The target is alpha-ribazole phosphatase from Flavobacteriaceae. Its binding site is built mostly from helices and loops, which bring aromatic and aliphatic side chains together with charged groups and exposed backbone.

Target sequence: MDIYIIRHTTPKIEKGICYGQTNLDLVENYIKEFETIRSQIPNDRIYNVISSPLKRCDLLAQEFDTEVTYDNRLKELNFGNWEMKPWNVIPSEEIDPWMKDFVNIKTPNGESYIQLASRVSDFFEELTLFKSKKDVIIVTHAGPIRSLLAKLLNIPLEKSFSIKIQYGEVFHLKKEESKLKIVSKINIS

The starting design is a minibinder of 94 residues: MREAERIIREEYGGEEAEEIIEVLEWIVLKAPGLELTEEAAEAHGAVYGTLWAVSNQAFDEEEYLDRTIEVLFRLFRRRPEAYEILREEWRRLR

The predicted pose of the binder on its target:
Amino acid sequence: MDIYIIRHTTPKIEKGICYGQTNLDLVENYIKEFETIRSQIPNDRIYNVISSPLKRCDLLAQEFDTEVTYDNRLKELNFGNWEMKPWNVIPSEEIDPWMKDFVNIKTPNGESYIQLASRVSDFFEELTLFKSKKDVIIVTHAGPIRSLLAKLLNIPLEKSFSIKIQYGEVFHLKKEESKLKIVSKINIS
Amino acid sequence: MREAERIIREEYGGEEAEEIIEVLEWIVLKAPGLELTEEAAEAHGAVYGTLWAVSNQAFDEEEYLDRTIEVLFRLFRRRPEAYEILREEWRRLR
């Protein structure tokens, strides 16, 4: 089973705004970015398409002209009360502890990175037990992809920022038996 | 000119501003891949959430650097001891 994991394309949002599970649109020219994505994925087969239900993933998932399965475990981090605030206005009493230990500390009414990593891990473990003969396309966000790649590369979650993930990037994994293997080149800095 | 660099140059000026910019760039781009002393590694840990958050939301590497340096500049204004520890490590390793 070949697995193609896509980080959604460029969202429509101002720079410096905190967002996670807030539903954002994509920029108007996202079809051009999508054609670049499509060119990286073999077109000689039928895929199971699984997507985060958030709008910026759903819009791209629907472009594959097949039925889409949605899974809440593929959502981005829930930043809770920080959602849609400029990063620079978040109180230092809240953000400073989080900056030092963002893996274990929840944002107010949000989730921690370890909670996100756990739900993403559960999804991929379930996927590796699937007996489907179809290859898979997954449309998701940077947080889920980063947590998965960190696990597969044995990079600590607190240092997973070293993994470079661009908007519209396609990652190729291969399921062999019950294991996931990275086929794509991963940029680490 | 990056917005972060403009802000730093307005506040400090001259050689001091250029050193701050160089140290912050090193903290973002070089320090993550280096073997730091225990003290410097602990100080560097204070910026991990920023590195993670901006890497998830920046459109390109230039925005990544600009946004990260600006956030770190403001953080280290509140935590000047952590900055000095990292500045000393930068001096030792360059």
């Amino acid at each position: 089973m070949d697995i193609y994991i896509i980080r959604h394309t460029t969202p429509k949002i101002e720079k410096g705004i905190c967002y996670g599970q807030t539903n954002l649109d994509l920029v108007e020219n996202y079809i051009k970015e999508f054609e670049t994505i499509r060119s990286q994925i073999p077109n000689d087969r039928i895929y199971n398409v699984i997507s985060s239900p958030l709008k910026r993933c759903d819009l791209l998932a629907q472009e594959f002209d097949t039925e889409v399965t949605y899974d809440n475990r593929l959502k981005e981090l829930n930043f809770g009360n920080w959602e849609m605030k400029p990063w620079n206005v978040i109180p230092s009493e809240e953000i400073d502890p989080w900056m030092k230990d963002f893996v274990n500390i929840k944002t107010p009414n949000g989730e921690s990175y370890i909670q996100l990593a756990s739900r993403v891990s559960d999804f991929f473990e379930e996927l590796t037990l699937f007996k489907s003969k179809k290859d898979v396309i997954i449309v998701t966000h940077a947080g889920p992809i980063r947590s998965l790649l960190a696990k597969l590369l044995n990079i600590p979650l607190e240092k997973s920022f070293s993994i470079k993930i661009q908007y519209g990037e396609v990652f190729h994994l291969k399921k062999e038996e019950s294991k996931l293997k990275i086929v794509s080149k991963i940029n680490i800095s | 000119m990056r917005e972060a660099e403009r802000i730093i140059r307005e506040e400090y000026g001259g050689e001091e501003a250029e050193e701050i910019i160089e140290v912050l760039e090193w903290i973002v781009l070089k320090a993550p891949g280096l073997e730091l002393t225990e003290e410097a590694a602990e100080a560097h840990g204070a910026v991990y959430g920023t590195l993670w958050a901006v890497s998830n939301q920046a459109f390109d590497e230039e925005e990544y650097l600009d946004r990260t340096i600006e956030v770190l500049f403001r953080l280290f204004r509140r935590r000047p001891e952590a900055y000095e520890i990292l500045r000393e490590e930068w001096r030792r390793l360059r």

All structures and outcomes here are computed rather than measured, and real binding may differ.

The binder's third helix supplies most of the starting interface. Its Trp52 lies among the target's Leu77, Phe79, Trp98, Phe102 and Tyr113, while Ser55, Asn56 and Gln57 form a run of hydrogen-bonding residues. A loop leads on to the fourth helix, which reaches the target's Lys15 and Gly16 at one end and Asp96 and Met99 at the other. Each mutant is made from, and compared with, the best design so far, called the incumbent.

The first mutant changes glycine 45 to serine and serine 55 to aspartate, and scores far below the starting design. In the incumbent, Gly45 grazes the target's Met99 and Lys100, and Ser55 hydrogen-bonds to the target's Arg146 through both backbone and side chain. Aspartate might seem a natural partner for arginine, but the mutant cannot be placed reliably on the target, and either substitution could be responsible.

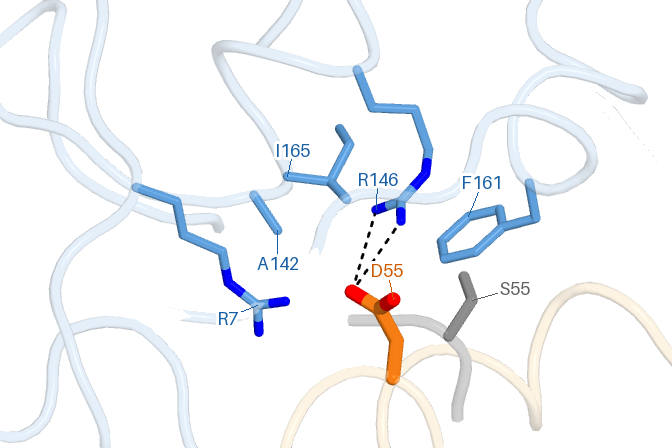
Serine 55 to aspartate beside the target's Arg7, Arg146 and Phe161, with the old side chain gray, the new one orange and target residues blue. In every panel, a dashed line is a polar contact in that particular model; the text counts only contacts that most of the models share.

With tyrosine 48 to glutamine and asparagine 56 to methionine, the binder is predicted to bind much more weakly. Its Tyr48 normally rests against the target's Phe102, Glu158, Lys159 and Phe161, while the Asn56 side chain meets the target's Ala142 and hydrogen-bonds to Arg146. No dependable complex emerges, plausibly because an aromatic surface and a polar contact are removed together.

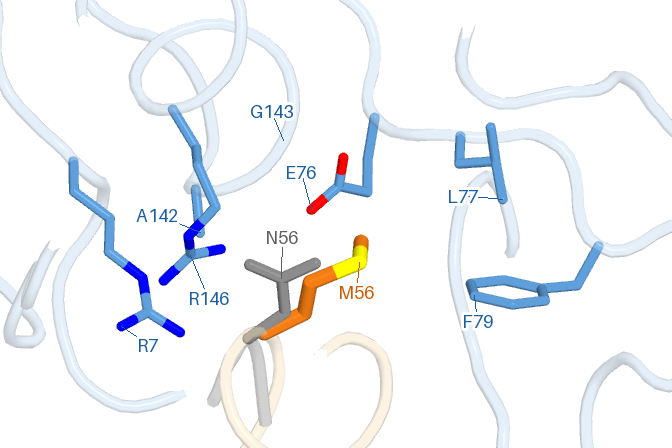
Asparagine 56 to methionine, with the target's Arg7, Ala142 and Arg146.

The modelled interface deteriorates sharply on changing glycine 45 to glutamine and glutamine 57 to glutamate. The binder's Gln57 lies against the target's Tyr19 and Trp87, hydrogen-bonding to the backbone of the former and the side chain of the latter. Glutamate has a similar shape but lacks the amide donor, and a long side chain at position 45 may crowd the target. Both explanations are tentative, since the mutant's placement is uncertain.

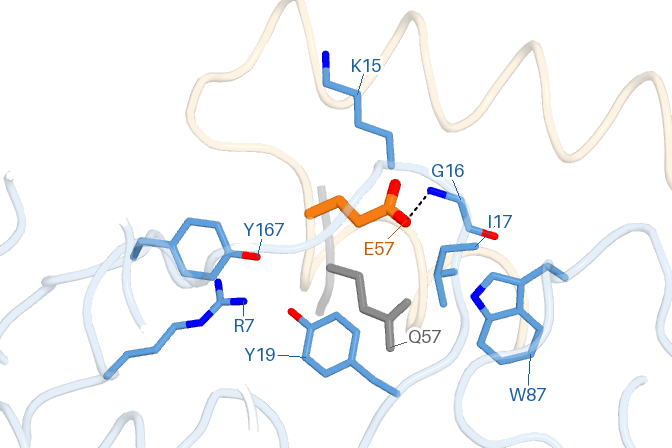
Glutamine 57 to glutamate among the target's Tyr19, Trp87 and Tyr167.

Glutamine 57 to aspartate, made alone, is predicted to diminish binding greatly. There is again no trustworthy bound structure, but here the loss belongs to a single position. Aspartate is shorter, charged and unable to donate a side-chain hydrogen bond, so it probably cannot bridge the target's Tyr19 backbone and Trp87.

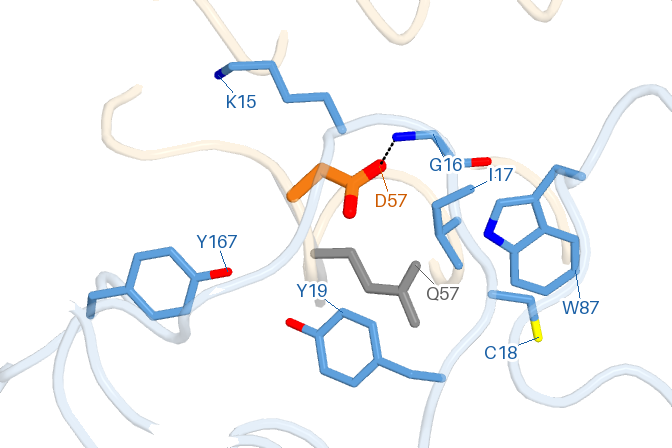
Glutamine 57 to aspartate near the target's Cys18, Tyr19 and Trp87.

The mutant with serine 55 to tryptophan scores far below the incumbent. The hydroxyl that bonds to the target's Arg146 gives way to a large indole, and no convincing binding arrangement remains. A reasonable inference is that this position has room only for a small side chain.

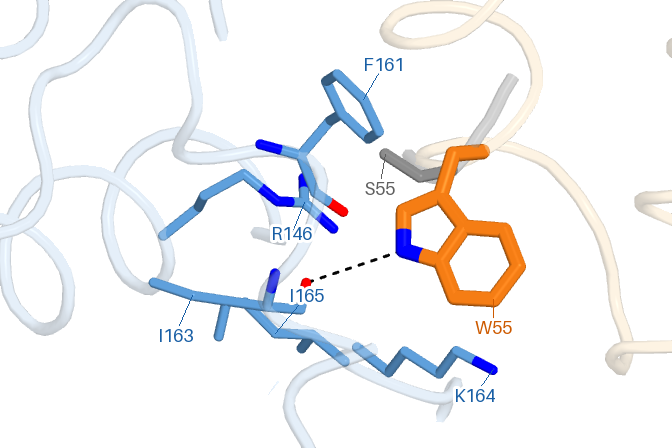
Serine 55 to tryptophan, with the target's Arg146, Phe161 and Ile165.

Changing arginine 67 to threonine improves the modelled interface greatly. On the binder's fourth helix, the arginine lies against the target's Gly16, whereas the threonine meets Trp87. A compact side chain with a methyl group may suit that ring better than a long cation. The third helix adjusts too: Trp52 exchanges the target's Phe79 and Trp98 for Phe161 and a backbone hydrogen bond to Arg146, and the binder's Ala53 takes up contact with Phe79. This mutant becomes the incumbent.

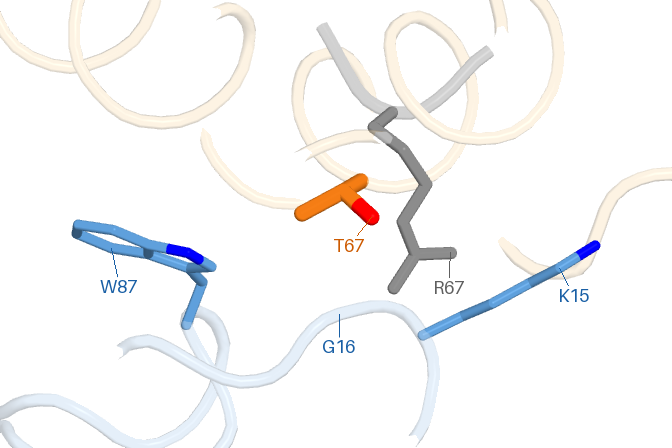
Arginine 67 to threonine beside the target's Lys15, Gly16 and Trp87.

Tryptophan 52 to phenylalanine, combined with glutamine 57 to methionine, is predicted to diminish binding severely. The smaller ring still touches the target's Leu77, Phe102 and Tyr113 but cannot hydrogen-bond to Tyr113. Methionine fits against the target's Cys18, Tyr19, Phe79 and Trp87 while giving up glutamine's side-chain hydrogen bonds. Nonpolar contact appears to be a poor replacement for these bonds, although the share of each substitution is unknown.

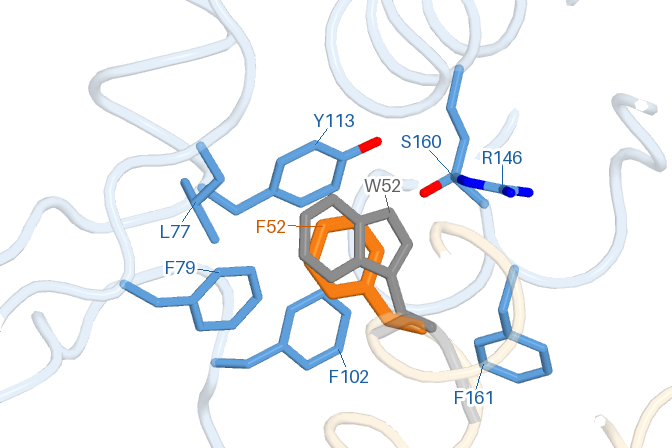
Tryptophan 52 to phenylalanine among the target's Leu77, Phe102 and Tyr113.

With valine 71 to phenylalanine, the binder is predicted to bind more weakly. Valine touches both Trp87 and Met99 of the target, but phenylalanine keeps only Trp87. The binder's Thr50 also loses Met99, and its Trp52 returns to its starting contacts, suggesting that the larger ring shifts the seating of the neighbouring helix.

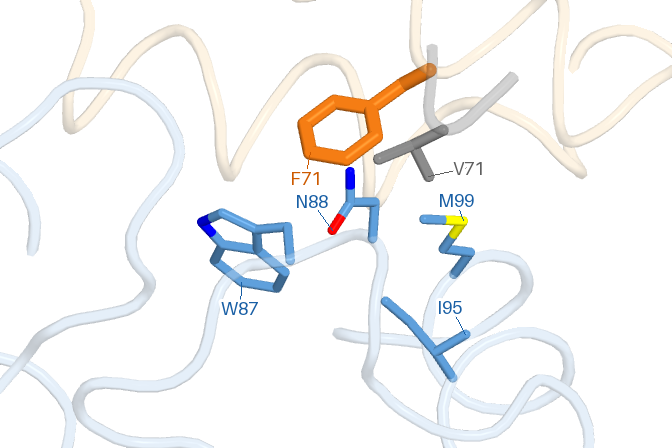
Valine 71 to phenylalanine, with the target's Trp87 and Met99.

Glycine 49 to arginine and phenylalanine 59 to glutamate together score far below the incumbent. The binder's Gly49 comes close enough to the target's Met99 for a hydrogen bond between their backbones, probably leaving little room for arginine. Phe59, in the binder's loop, covers the target's Thr10, Pro11, Ile13, Lys15 and Tyr167. The mutant's position is too uncertain to show which change does the damage.

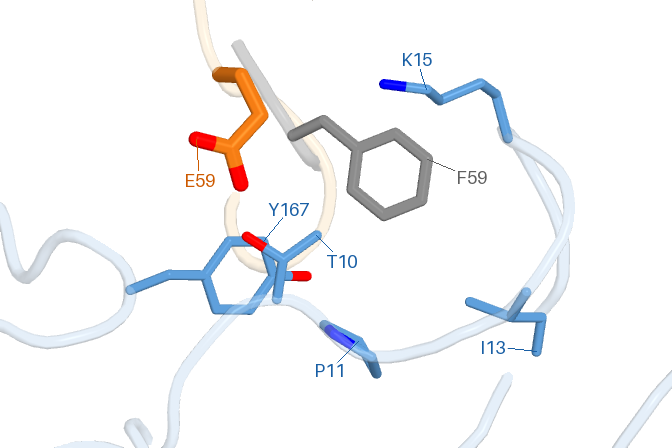
Phenylalanine 59 to glutamate near the target's Pro11, Lys15 and Tyr167.

Pairing phenylalanine 59 to lysine with glutamate 70 to glutamine is predicted to boost binding. Lysine gives up the ring's broad contact and only brushes the target's Tyr167, while glutamine preserves a hydrogen bond to the target's Asn88. Elsewhere, the binder's Gln57 gains a backbone hydrogen bond to Tyr19, and its Thr67 reaches Gly16. The contacts at the substituted positions do not explain the gain, but they indicate that the ring is dispensable here. Both substitutions are carried forward.

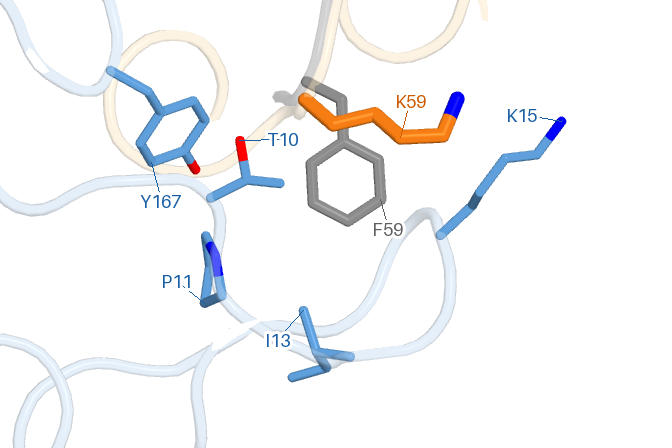
Phenylalanine 59 to lysine, with the target's Thr10, Ile13, Lys15 and Tyr167.

On changing arginine 78 to alanine, the modelled interface deteriorates markedly. The arginine rests on the target's Ser92 and forms a salt bridge with Asp96, whereas alanine makes no lasting contact. Losses extend further, as the binder's Val54 leaves the target's Trp87 and its Glu63 loses a hydrogen bond to Gly16. In this incumbent, the salt bridge may be what secures the end of the fourth helix.

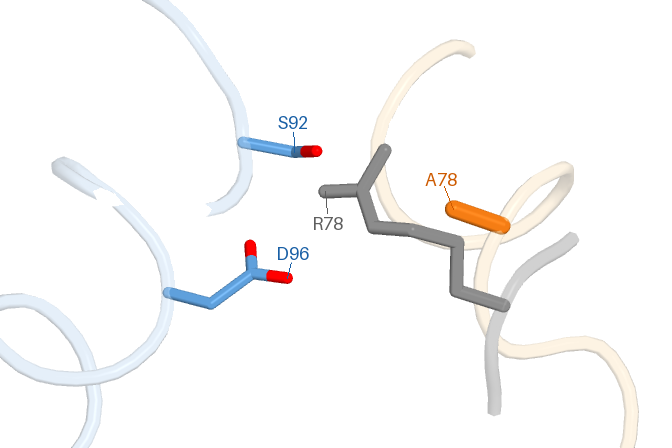
Arginine 78 to alanine opposite the target's Ser92 and Asp96.

A mutant combining glutamine 57 to methionine with alanine 58 to valine is predicted to bind far more weakly. Methionine again lies among the target's aromatic residues without the amide's hydrogen bonds to Tyr19 and Trp87. Valine makes only glancing contact with the target's Arg7 and Tyr167. The pattern points to the missing amide, though a cost from valine cannot be excluded.

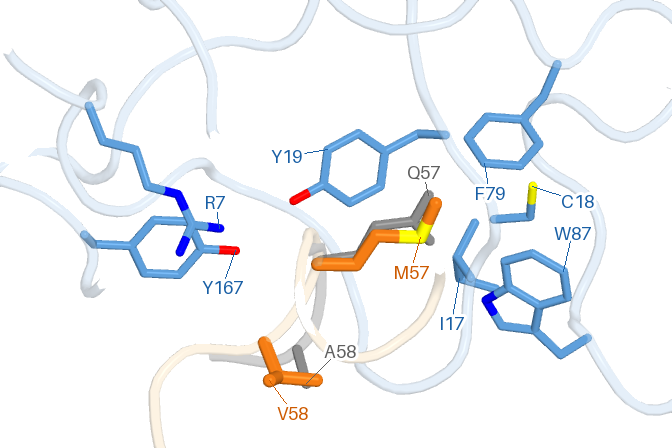
Glutamine 57 to methionine and alanine 58 to valine, with the target's Arg7, Tyr19, Trp87 and Tyr167.

Threonine 50 to isoleucine with leucine 75 to tyrosine scores above the incumbent. Both original residues touch the target's Met99, and both replacements keep that contact, isoleucine adding Trp87 and tyrosine adding Asp96. The binder's Ala46 gains a backbone hydrogen bond with the target's Lys100, and its Arg79 forms a salt bridge with Asp96, although backbone bonds from its Trp52 and Gln57 to Arg146 and Tyr19 lapse. Fuller coverage around Met99 may account for the gain, which cannot be assigned to either substitution alone. Both pass into the new incumbent.

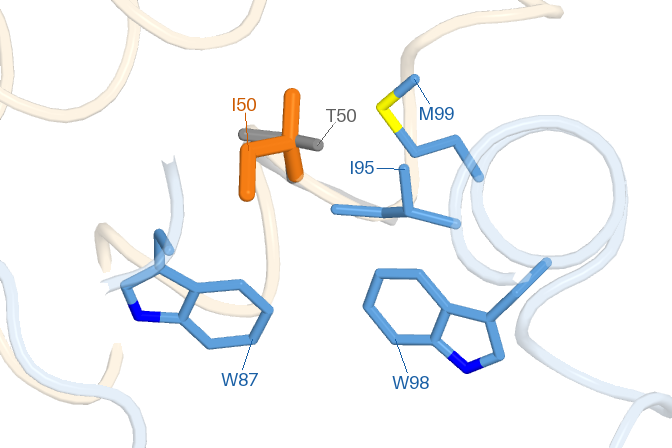
Threonine 50 to isoleucine beside the target's Trp87, Trp98 and Met99.

Arginine 74 to lysine and arginine 78 to tyrosine leave predicted binding about the same. Lysine preserves the hydrogen bonds to the backbone of the target's Asn88 and Ile90, but tyrosine holds neither Ser92 nor Asp96. The contrast with alanine at position 78 may arise because the binder's Arg79 now also pairs with Asp96, or because a larger replacement is better tolerated. The incumbent stays.

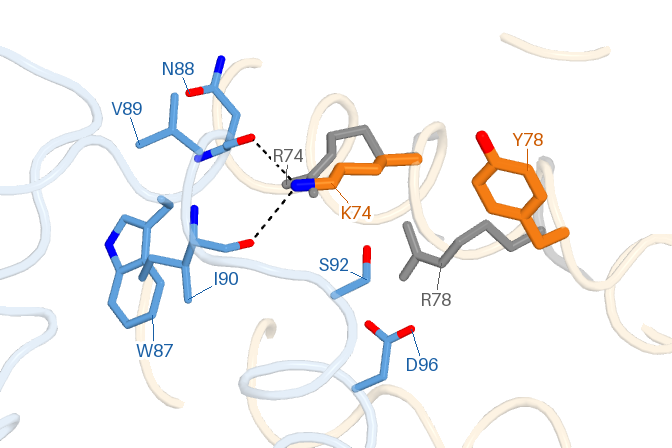
Arginine 74 to lysine and arginine 78 to tyrosine, with the target's Asn88, Ile90, Ser92 and Asp96.

Tyrosine 48 to phenylalanine scores about level with the incumbent and is not adopted. The ring retains the target's Phe102, Lys159 and Phe161 and loses only Glu158, so the hydroxyl seems to contribute little.

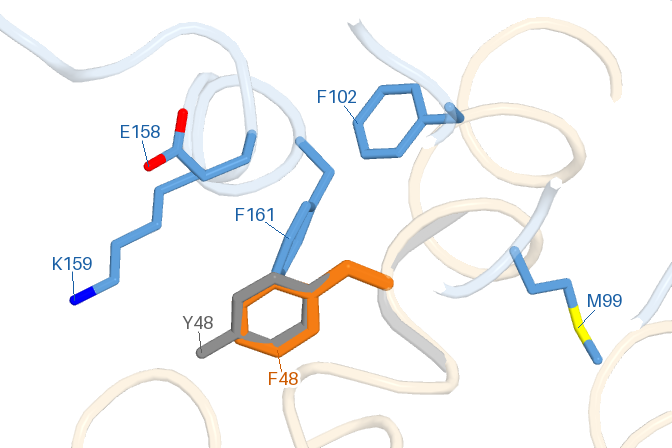
Tyrosine 48 to phenylalanine among the target's Phe102, Glu158, Lys159 and Phe161.

The modelled interface is about as favorable after tyrosine 75 to phenylalanine and arginine 78 to leucine. Phenylalanine keeps contact with the target's Asp96 and Met99. Leucine loses Ser92 and the salt bridge, while the binder's Arg74 picks up a hydrogen bond to Ser92. Neighbouring arginines may again be compensating, and neither substitution is kept.

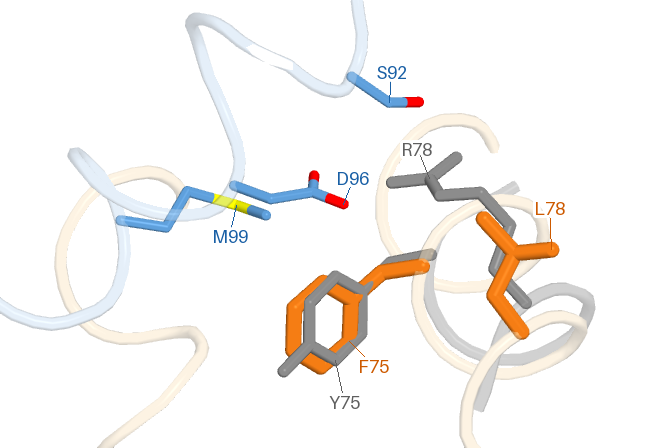
Tyrosine 75 to phenylalanine and arginine 78 to leucine near the target's Ser92, Asp96 and Met99.

The best design overall carries Ile50, Lys59, Thr67, Gln70 and Tyr75. Its interface is modelled with confidence, and it is predicted to bind much more tightly than the starting design.

Final sequence: MREAERIIREEYGGEEAEEIIEVLEWIVLKAPGLELTEEAAEAHGAVYGILWAVSNQAKDEEEYLDTTIQVLFRYFRRRPEAYEILREEWRRLR

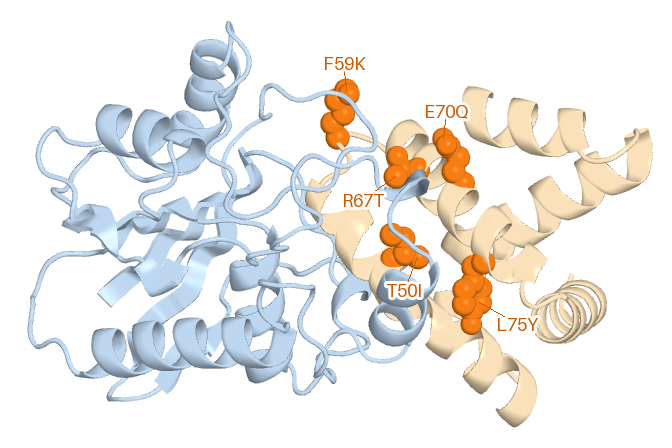
The whole final complex, with the target pale blue, the binder pale orange and the side chains that differ from the start as orange spheres.

For this target, the predictions favor a helix that combines aromatic packing with well-placed hydrogen bonds. The clearest preferences on the binder are glutamine at 57, bridging the target's Tyr19 and Trp87, and a small polar serine at 55, facing Arg146. Paired substitutions also support keeping the binder's Gly45, Gly49, Trp52 and Asn56, though less directly. Position 48 accepts either tyrosine or phenylalanine, and position 59 need not be aromatic.

Around the target's Trp87 and Met99, the favored binder residues are a compact threonine at 67 and valine at 71, with isoleucine at 50 accompanied by an aromatic ring at 75. At least one arginine, at 78 or 79, should be placed to pair with the target's Asp96. The predictions argue against bulky rings at 55 or 71, an acidic or nonpolar replacement for the amide at 57, and leaving Asp96 without a positive partner.